User: The target is an N-acetylmuramoyl-L-alanine amidase from Bacteroidales.

Target sequence: MKVLIDNGHGSNTPGKRSPDGQLREYAYTREIAERLVMELRKNGIDAERIVKEEIDVPLAERCRRANEYKASEAVLVSIHCNAAGNGSDWMSARGWEAWTSVGKTKADKLATCLYENAEHCLPGMKIRKDMTDGDQDKENGFYILKHTKCPAVLTENLFQDNKEDVEFLLSEEGKLAIVNLHVWGIMKYLGL

Starting nanobody, numbered sequentially along the chain: QVQLVESGGGSVQAGGSLRLSCAASGNTSNVYTMGWFRQAPGKEREGVAALQTFFGNTYYADSVKGRFTVSLDNAKNTVYLQMNSLKPEDTALYYCAASSLKSAKGFLGGRGIDYWGQGTQVTVSA

Modelled complex:
């Protein structure tokens, strides 16, 4: 089973940052994806990032790269940070969530494994189990979920415009927790 | 830095039981798998049992399933190996091991072991 990690956006993506600029989503997701792939490989799981470029890769090309693998032989996890607003102001929304395409039973199972491990790895953090407050970027994430043939889940790893969430995300403890929830969740899905 | 100290080895007749203990000290915050290996004279060291410390799941080599039980006392940072229905083939030097590896299968295969104990002898006479 091949595990594909899709780190969102790129250095040329406008916005997608904390209001103070300390967190930039493209850089954060690349750091997490790189650590995640390293930990998965350490545990004997065949894993790779599908976007190694610094600049953004179009959604269709991300899907093309993922679809080079047989749907029965791969899974994809797309790594993102959430936003409640447009990036100008700190906002009050917080927490972790994951998204799948409707009717994808294997993707739903992967998401369930990730949710269970998010609850354990992020104690005291809000876990958002219902679809809440749509934002403009959720439609772009839906593209990767709709057009990727293998089971695919998108994770929203806390809010890039919440001050407490960003402080946690930028800490070493926070980075380890985000990596660990993904490693444990993926391992559980694979029966490892 | 993690230090592992085994105890509980000894001699027993076939069909008997022994309980091995492994006390872990130091910084165990990144230890995700603990378990036991054994090495008989002239043979390669082999995995016996593993426990994933975060979820408590346990895994065993086929040769010991149903006879051996691994467990963890979190309060004492001590992993145990309860060995029942012992056979002469179980005679070996038993090592405690600990790893940052989450994969119990990889652990039992000897991959990514970060810390080893000095070993405790188990001898099973016919």
């Amino acid at each position: 089973m091949k595990v594909l990690i899709d780190n969102g956006h790129g250095s040329n993506t406008p916005g997608k940052r904390s209001p103070d600029g300390q967190l930039r989503e493209y850089a954060y997701t690349r750091e997490i994806a790189e650590r995640l792939v390293m930990e998965l490989r350490k545990n004997g799981i065949d894993a790779e990032r599908i976007v190694k470029e610094e600049i953004d890769v179009p959604l269709a090309e991300r899907c093309r790269r993922a679809n080079e693998y047989k749907a029965s032989e791969a899974v994809l996890v797309s790594i993102h940070c959430n936003a409640a607003g447009n990036g100008s102001d700190w906002m009050s929304a917080r927490g972790w969530e994951a998204w799948t395409s409707v009717g994808k039973t294997k993707a739903d199972k992967l998401a369930t494994c990730l949710y269970e491990n998010a609850e354990h790895c992020l104690p005291g953090m809000k876990i958002r189990k219902d679809m809440t407050d749509g934002d403009q970027d959720k439609e772009n994430g839906f593209y990767i979920l709709k057009h990727t043939k293998c089971p695919a889940v998108l994770t929203e790893n806390l809010f890039q415009d919440n001050k407490e969430d960003v402080e946690f995300l930028l800490s070493e403890e926070g980075k380890l927790a985000i990596v660990n929830l993904h490693v444990w969740g993926i391992m559980k899905y694979l029966g490892l | 830095q993690v230090q592992l100290v085994e105890s509980g080895g000894g001699s027993v007749q076939a069909g008997g039981s022994l309980r091995l203990s492994c006390a872990a000290s130091g910084n165990t915050s990144n230890v995700y798998t603990m378990g036991w290996f054994r090495q008989a004279p002239g043979k390669e060291r082999e995995g016996v049992a593993a426990l994933q410390t975060f979820f408590g799941n346990t895994y065993y080599a086929d040769s010991v399933k149903g006879r051996f039980t691994v467990s963890l006392d979190n309060a004492k940072n001590t992993v145990y190996l309860q060995m029942n229905s012992l056979k002469p083939e179980d005679t070996a030097l038993y090592y405690c091991a600990a790893s940052s590896l989450k994969s119990a299968k990889g652990f039992l295969g000897g991959r990514g072991i970060d810390y080893w104990g000095q070993g405790t002898q188990v001898t099973v006479s016919a």

Reply: All structures and binding outcomes here are predictions, with no experimental measurements behind them.

User: Does swapping the binder's phenylalanine 55 to histidine and leucine 101 to tryptophan make the association less stable?

Reply: Yes, it is predicted to be far less stable. In the starting design, Phe55 in CDR2 rests against the target's Asn117, His120 and Trp184, while Leu101 in CDR3 lies against target Lys42 and Asn43. The variant has no reliable modelled pose, so neither swap can be singled out. The starting design remains the baseline.

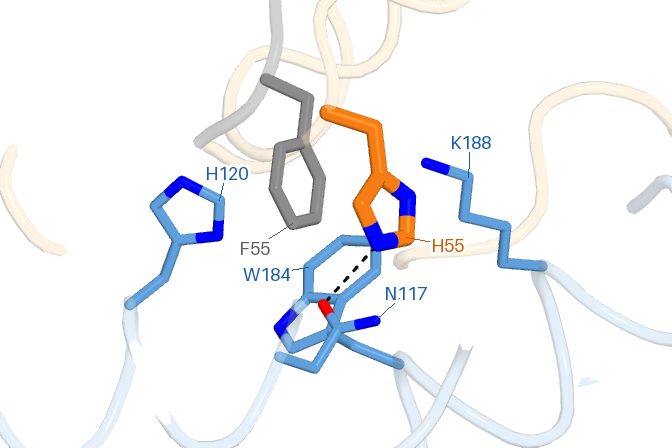
Phenylalanine 55 to histidine near Asn117, His120 and Trp184, with the old side chain gray, the new one orange and target residues blue. Each close-up shows one of several predicted models, with close polar atoms joined by dashes; a bond that most other predictions lack is treated as absent in the text.

User: Might the variant with leucine 101 to asparagine and serine 103 to histidine bind more poorly?

Reply: Yes, much poorer binding is expected. Ser103, also in CDR3, touches target Asn43 and hydrogen-bonds to it through the binder's backbone. The variant cannot be placed with confidence. Losing leucine's nonpolar surface or crowding Asn43 with a ring could be responsible, and both swaps are dropped.

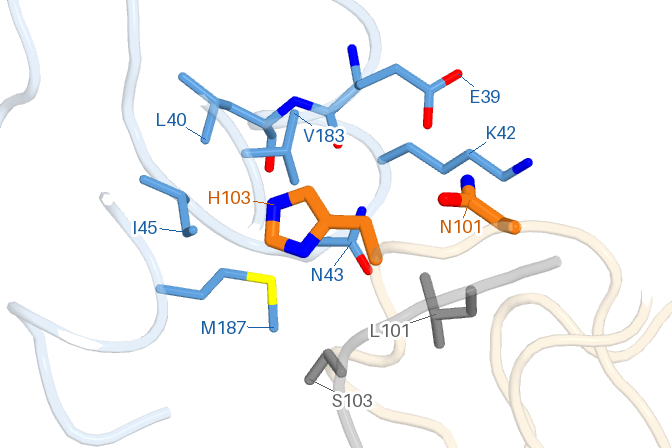
Leucine 101 to asparagine and serine 103 to histidine, overlaid on the earlier pose near target Lys42 and Asn43.

User: What would you expect from phenylalanine 54 to leucine?

Reply: Expect weaker binding, probably. Phe54 in CDR2 nestles against the target's His120, Cys121 and Trp184. Leucine is still hydrophobic, but its pose is too uncertain to show what goes wrong. The baseline keeps Phe54.

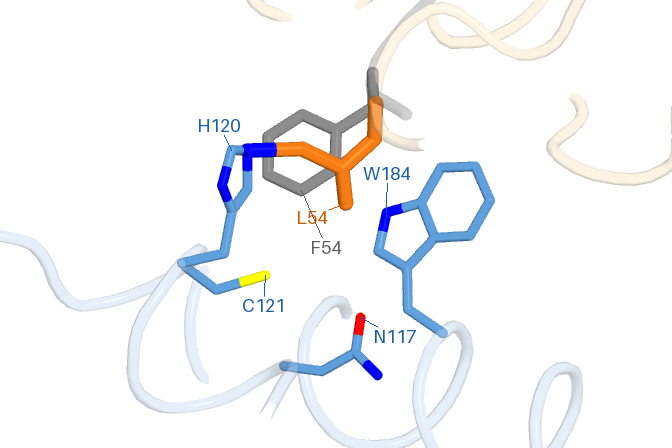
Phenylalanine 54 to leucine, beside target His120, Cys121 and Trp184.

User: Is the glycine 106 to leucine variant worse at binding than the baseline?

Reply: No, it is predicted to be better. Gly106 in CDR3 has no side chain and makes no consistent contact, whereas leucine reaches target Asn43. Covering more of that helix residue plausibly adds useful close contact. This variant becomes the baseline.

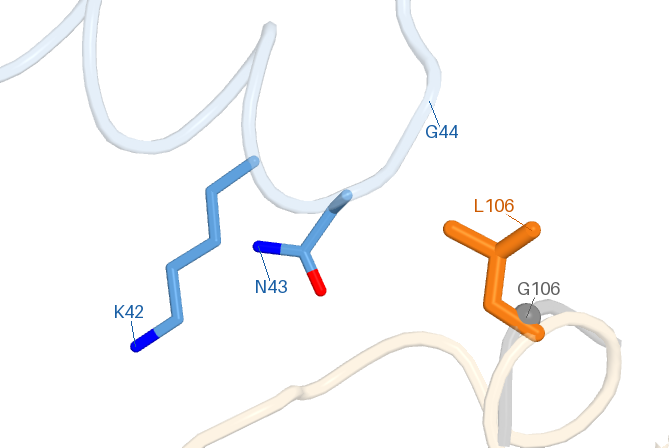
Glycine 106 to leucine, beside target Lys42, Asn43 and Gly44.

User: True or false: tyrosine 59 to isoleucine with leucine 106 to tyrosine would boost affinity.

Reply: False; predicted affinity goes down. Tyr59 in CDR2 only grazes target Leu192, and isoleucine loses that touch. Tyr106 keeps the contact with target Asn43 and extends to Gly44, but the binder's Phe54 slips away from target Cys121. The extra reach apparently does not offset the losses, though either swap could be the cause. Neither is kept.

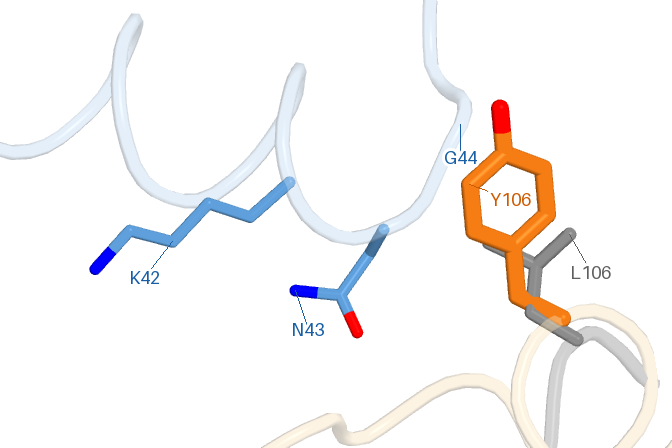
Leucine 106 to tyrosine, beside target Asn43 and Gly44.

User: Would phenylalanine 55 to tryptophan likely compromise the binder's hold?

Reply: Unlikely; the modelled hold tightens. Trp55 stays against the target's Asn117 and His120, trades Trp184 for Glu116 in this model, and gains a hydrogen bond to Asn117. Tryptophan offers a broad ring plus an NH donor, which seems to suit this partly polar patch. Trp55 joins Leu106 in the baseline.

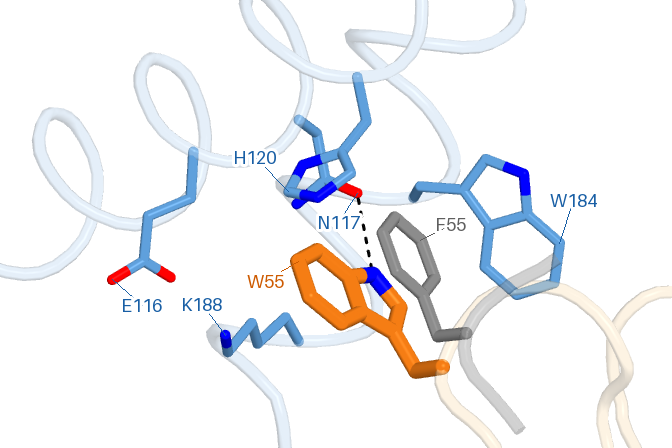
Phenylalanine 55 to tryptophan, among target Glu116, Asn117, His120 and Trp184.

User: Do asparagine 57 to serine and serine 100 to proline make the association less stable?

Reply: Yes, the computed stability falls. Ser100 in CDR3 hydrogen-bonds to target Lys42, while proline, lacking a hydroxyl, merely brushes target Glu39. In CDR2, Asn57 has no lasting contact, and serine there just skims target Leu192. The binder's Trp55 also loses its bond to target Asn117. Faint touches are probably a poor exchange for hydrogen bonds, and the baseline stands.

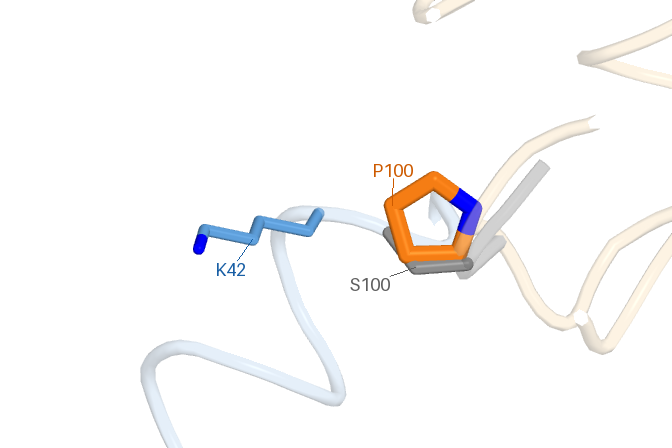
Serine 100 to proline, beside target Lys42.

User: Might tryptophan 55 to glutamate with serine 100 to histidine be expected to bind more poorly?

Reply: Yes, the prediction is far poorer binding. Glu55 forms a salt bridge with target Lys188 but gives up the ring's contacts with Glu116, Asn117 and His120. His100 loses the bond to target Lys42. A salt bridge that the baseline has by now, between binder Lys102 and target Glu39, also disappears. The new charge pair does not appear to repay all that, so both swaps are discarded.

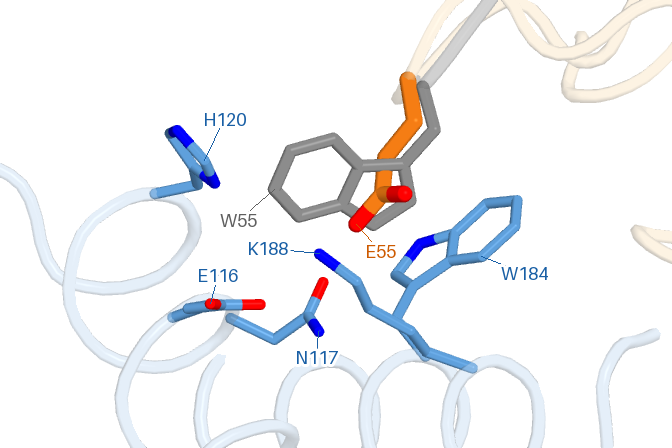
Tryptophan 55 to glutamate, with target Glu116, Asn117, His120 and Lys188.

User: What would you expect from serine 100 to alanine and leucine 106 to arginine?

Reply: Expect weaker binding, likely. Arg106 lies along target Asn43 and Gly44 and hydrogen-bonds to the backbone of Lys42, but Ala100 cannot make serine's bond to that lysine. Every variant so far that replaces Ser100 loses this bond and fares worse, which suggests it matters, although each carries a second swap. The baseline is unchanged.

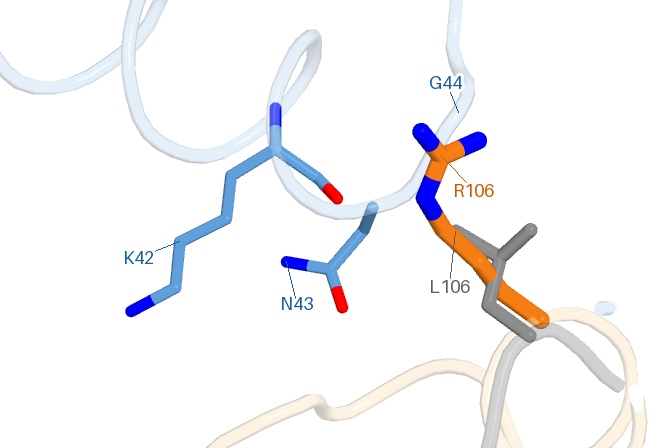
Leucine 106 to arginine, beside target Lys42, Asn43 and Gly44.

User: Is the asparagine 30 to arginine variant worse at binding than the baseline?

Reply: No, they are predicted to be comparable. Asn30 in CDR1 makes no stable contact, and arginine only just reaches target Leu176, so the position seems peripheral. Binder Lys102 loses its salt bridge to target Glu39 with little apparent cost, hinting that this bridge is dispensable. Asn30 stays.

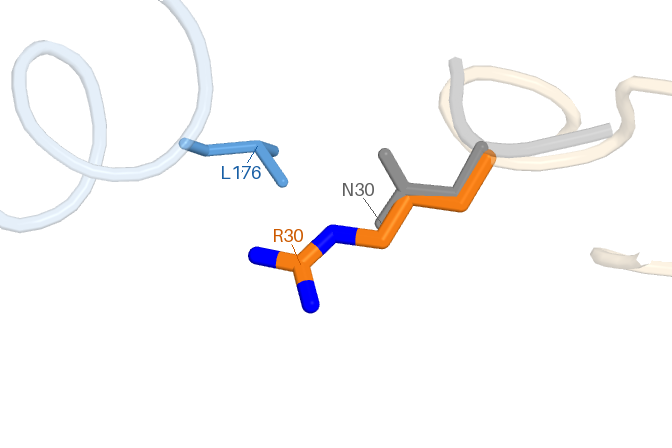
Asparagine 30 to arginine, near target Leu176.

User: True or false: lysine 102 to leucine would boost affinity.

Reply: False; predicted affinity drops sharply. Lys102 in CDR3 runs along the target's Val183, Trp184 and Met187, hydrogen-bonds to Asn180, pairs with Glu39 and bonds to Asn43 through its own backbone. Leucine gives no trustworthy pose. The site probably needs lysine's combination of a long hydrocarbon stem and a charged, hydrogen-bonding tip, so Lys102 is retained.

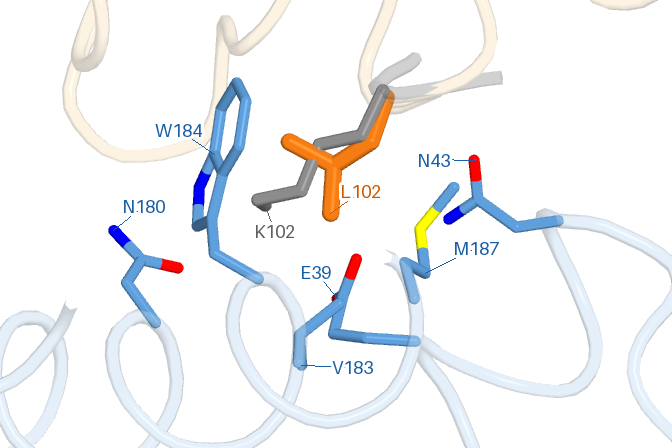
Lysine 102 to leucine, among target Glu39, Asn43, Asn180, Val183, Trp184 and Met187.

User: Would glycine 56 to serine with serine 103 to asparagine likely compromise the hold?

Reply: Unlikely; the hold is predicted to tighten. Asn103 preserves serine's contacts with target Asn43 and adds a hydrogen bond to that residue's backbone, a natural role for an amide side chain. Position 56 in CDR2 has no regular target contact before or after. The new bond is the visible explanation, but Ser56 could help by shaping its loop. Both swaps enter the baseline.

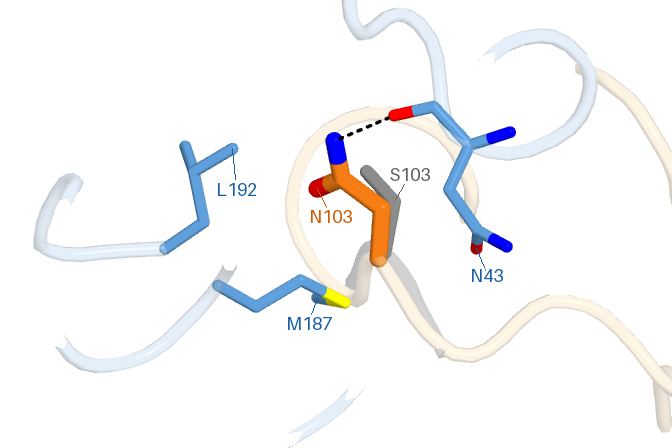
Serine 103 to asparagine, near target Asn43, Met187 and Leu192.

User: Do lysine 105 to asparagine and leucine 106 to phenylalanine make the association less stable?

Reply: Yes, it becomes less stable in the model. Asn105 in CDR3 loses lysine's light touch on target Gly191, while Phe106 spans target Asn43 and Gly44. Nearby, binder Ser100 lets go of target Lys42, Leu101 of Asn43, and Lys102 of Glu39. That pattern suggests the pair disturbs how CDR3 sits, and neither swap is carried forward.

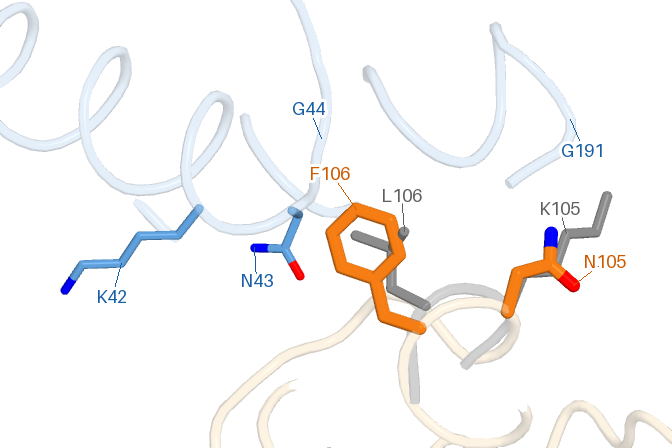
Lysine 105 to asparagine and leucine 106 to phenylalanine, near target Asn43, Gly44 and Gly191.

User: Might the phenylalanine 54 to valine variant be expected to bind more poorly?

Reply: No; predicted binding is similar. Valine still meets target His120 and Trp184, though it loses Cys121. A ring therefore seems unnecessary here, at least in this baseline. The contacts do not explain why leucine fares worse, and that swap sits in a different background, the starting design. Phe54 stays.

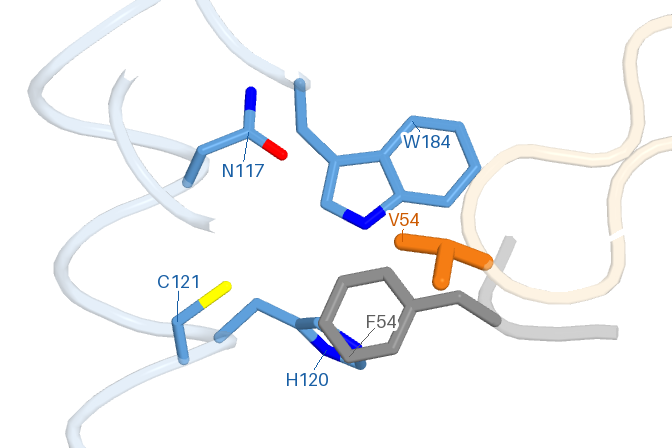
Phenylalanine 54 to valine, beside target His120, Cys121 and Trp184.

User: What would you expect from lysine 102 to glycine?

Reply: Expect much weaker binding. Glycine keeps only the backbone bond to target Asn43, abandoning Glu39, Asn180, Val183, Trp184 and Met187. Binder Phe54 picks up target Asn117, but Trp55 and Ser100 lose their hydrogen bonds. Together with the leucine result, this suggests that the lysine side chain anchors the interface. It remains in the baseline.

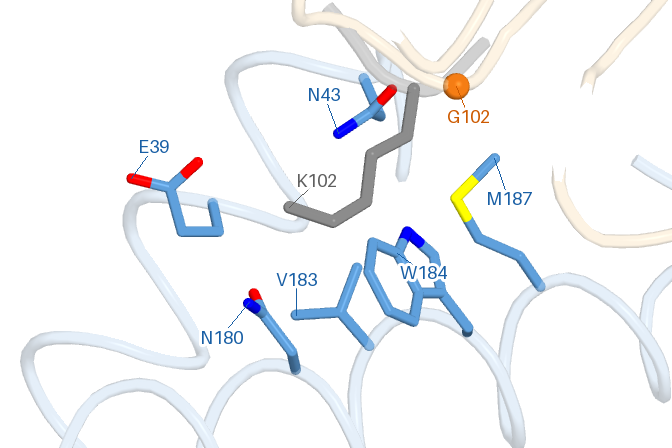
Lysine 102 to glycine, among target Glu39, Asn43, Asn180, Val183, Trp184 and Met187.

User: Is the variant with just leucine 101 to tryptophan worse at binding than the baseline?

Reply: Yes, it is predicted to be far worse. Trp101 still touches target Lys42 but loses Asn43, and neighboring binder Lys102 loses its bridge to target Glu39. The bulky ring probably fits poorly against this helix. This swap alone could account for the earlier result with His55, leaving that histidine's own effect unknown. Leu101 is kept.

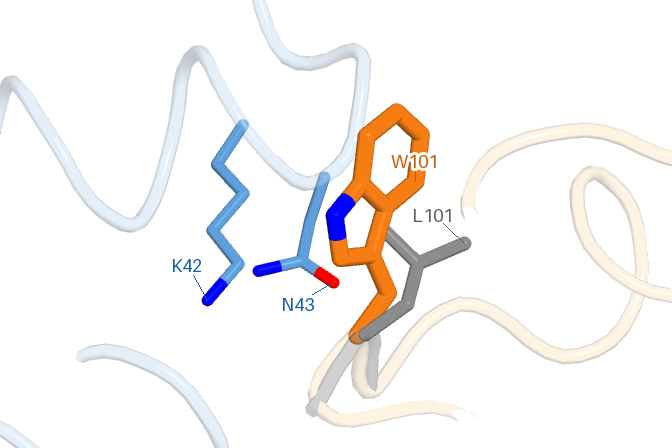
Leucine 101 to tryptophan, beside target Lys42 and Asn43.

User: Which design is best overall, and what does this target want from a binder?

Reply: The best carries phenylalanine 55 to tryptophan, glycine 56 to serine, serine 103 to asparagine and glycine 106 to leucine. It is predicted to bind far better than the start, with a confidently modelled interface.

Final sequence: QVQLVESGGGSVQAGGSLRLSCAASGNTSNVYTMGWFRQAPGKEREGVAALQTFWSNTYYADSVKGRFTVSLDNAKNTVYLQMNSLKPEDTALYYCAASSLKNAKLFLGGRGIDYWGQGTQVTVSA

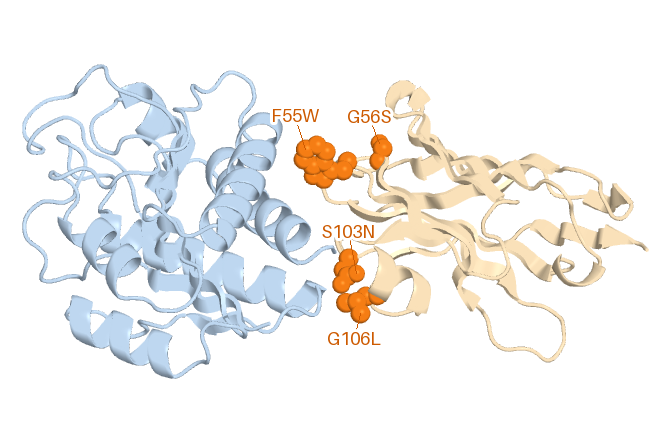
The whole final complex, with the target pale blue, the binder pale orange and side chains that differ from the start as orange spheres.

The predictions favor a binder that covers the target's helical surface around Trp184 while gripping Lys42 and Asn43. At the center they favor lysine at binder position 102, with its stem against target Val183, Trp184 and Met187 and its tip available to Asn180 and Glu39. Binder Tyr32 and Gln52, never varied here, also contact Trp184, and Tyr32 bonds to Asn180.

In CDR2, they favor tryptophan at 55, which bonds to target Asn117 and in the final model lies against His120 and Trp184, beside phenylalanine or valine at 54. In CDR3, they favor a small hydroxyl at 100 for target Lys42, leucines at 101 and 106 against Asn43, and an amide at 103 for Asn43's backbone.

They argue against replacing Lys102, putting tryptophan at 101 or using leucine at 54. More tentatively, since the evidence comes from paired swaps, they disfavor removing Ser100, placing glutamate at 55 or enlarging 106 beyond leucine. New contacts at the edge bring no predicted gain in variants that give up established ones.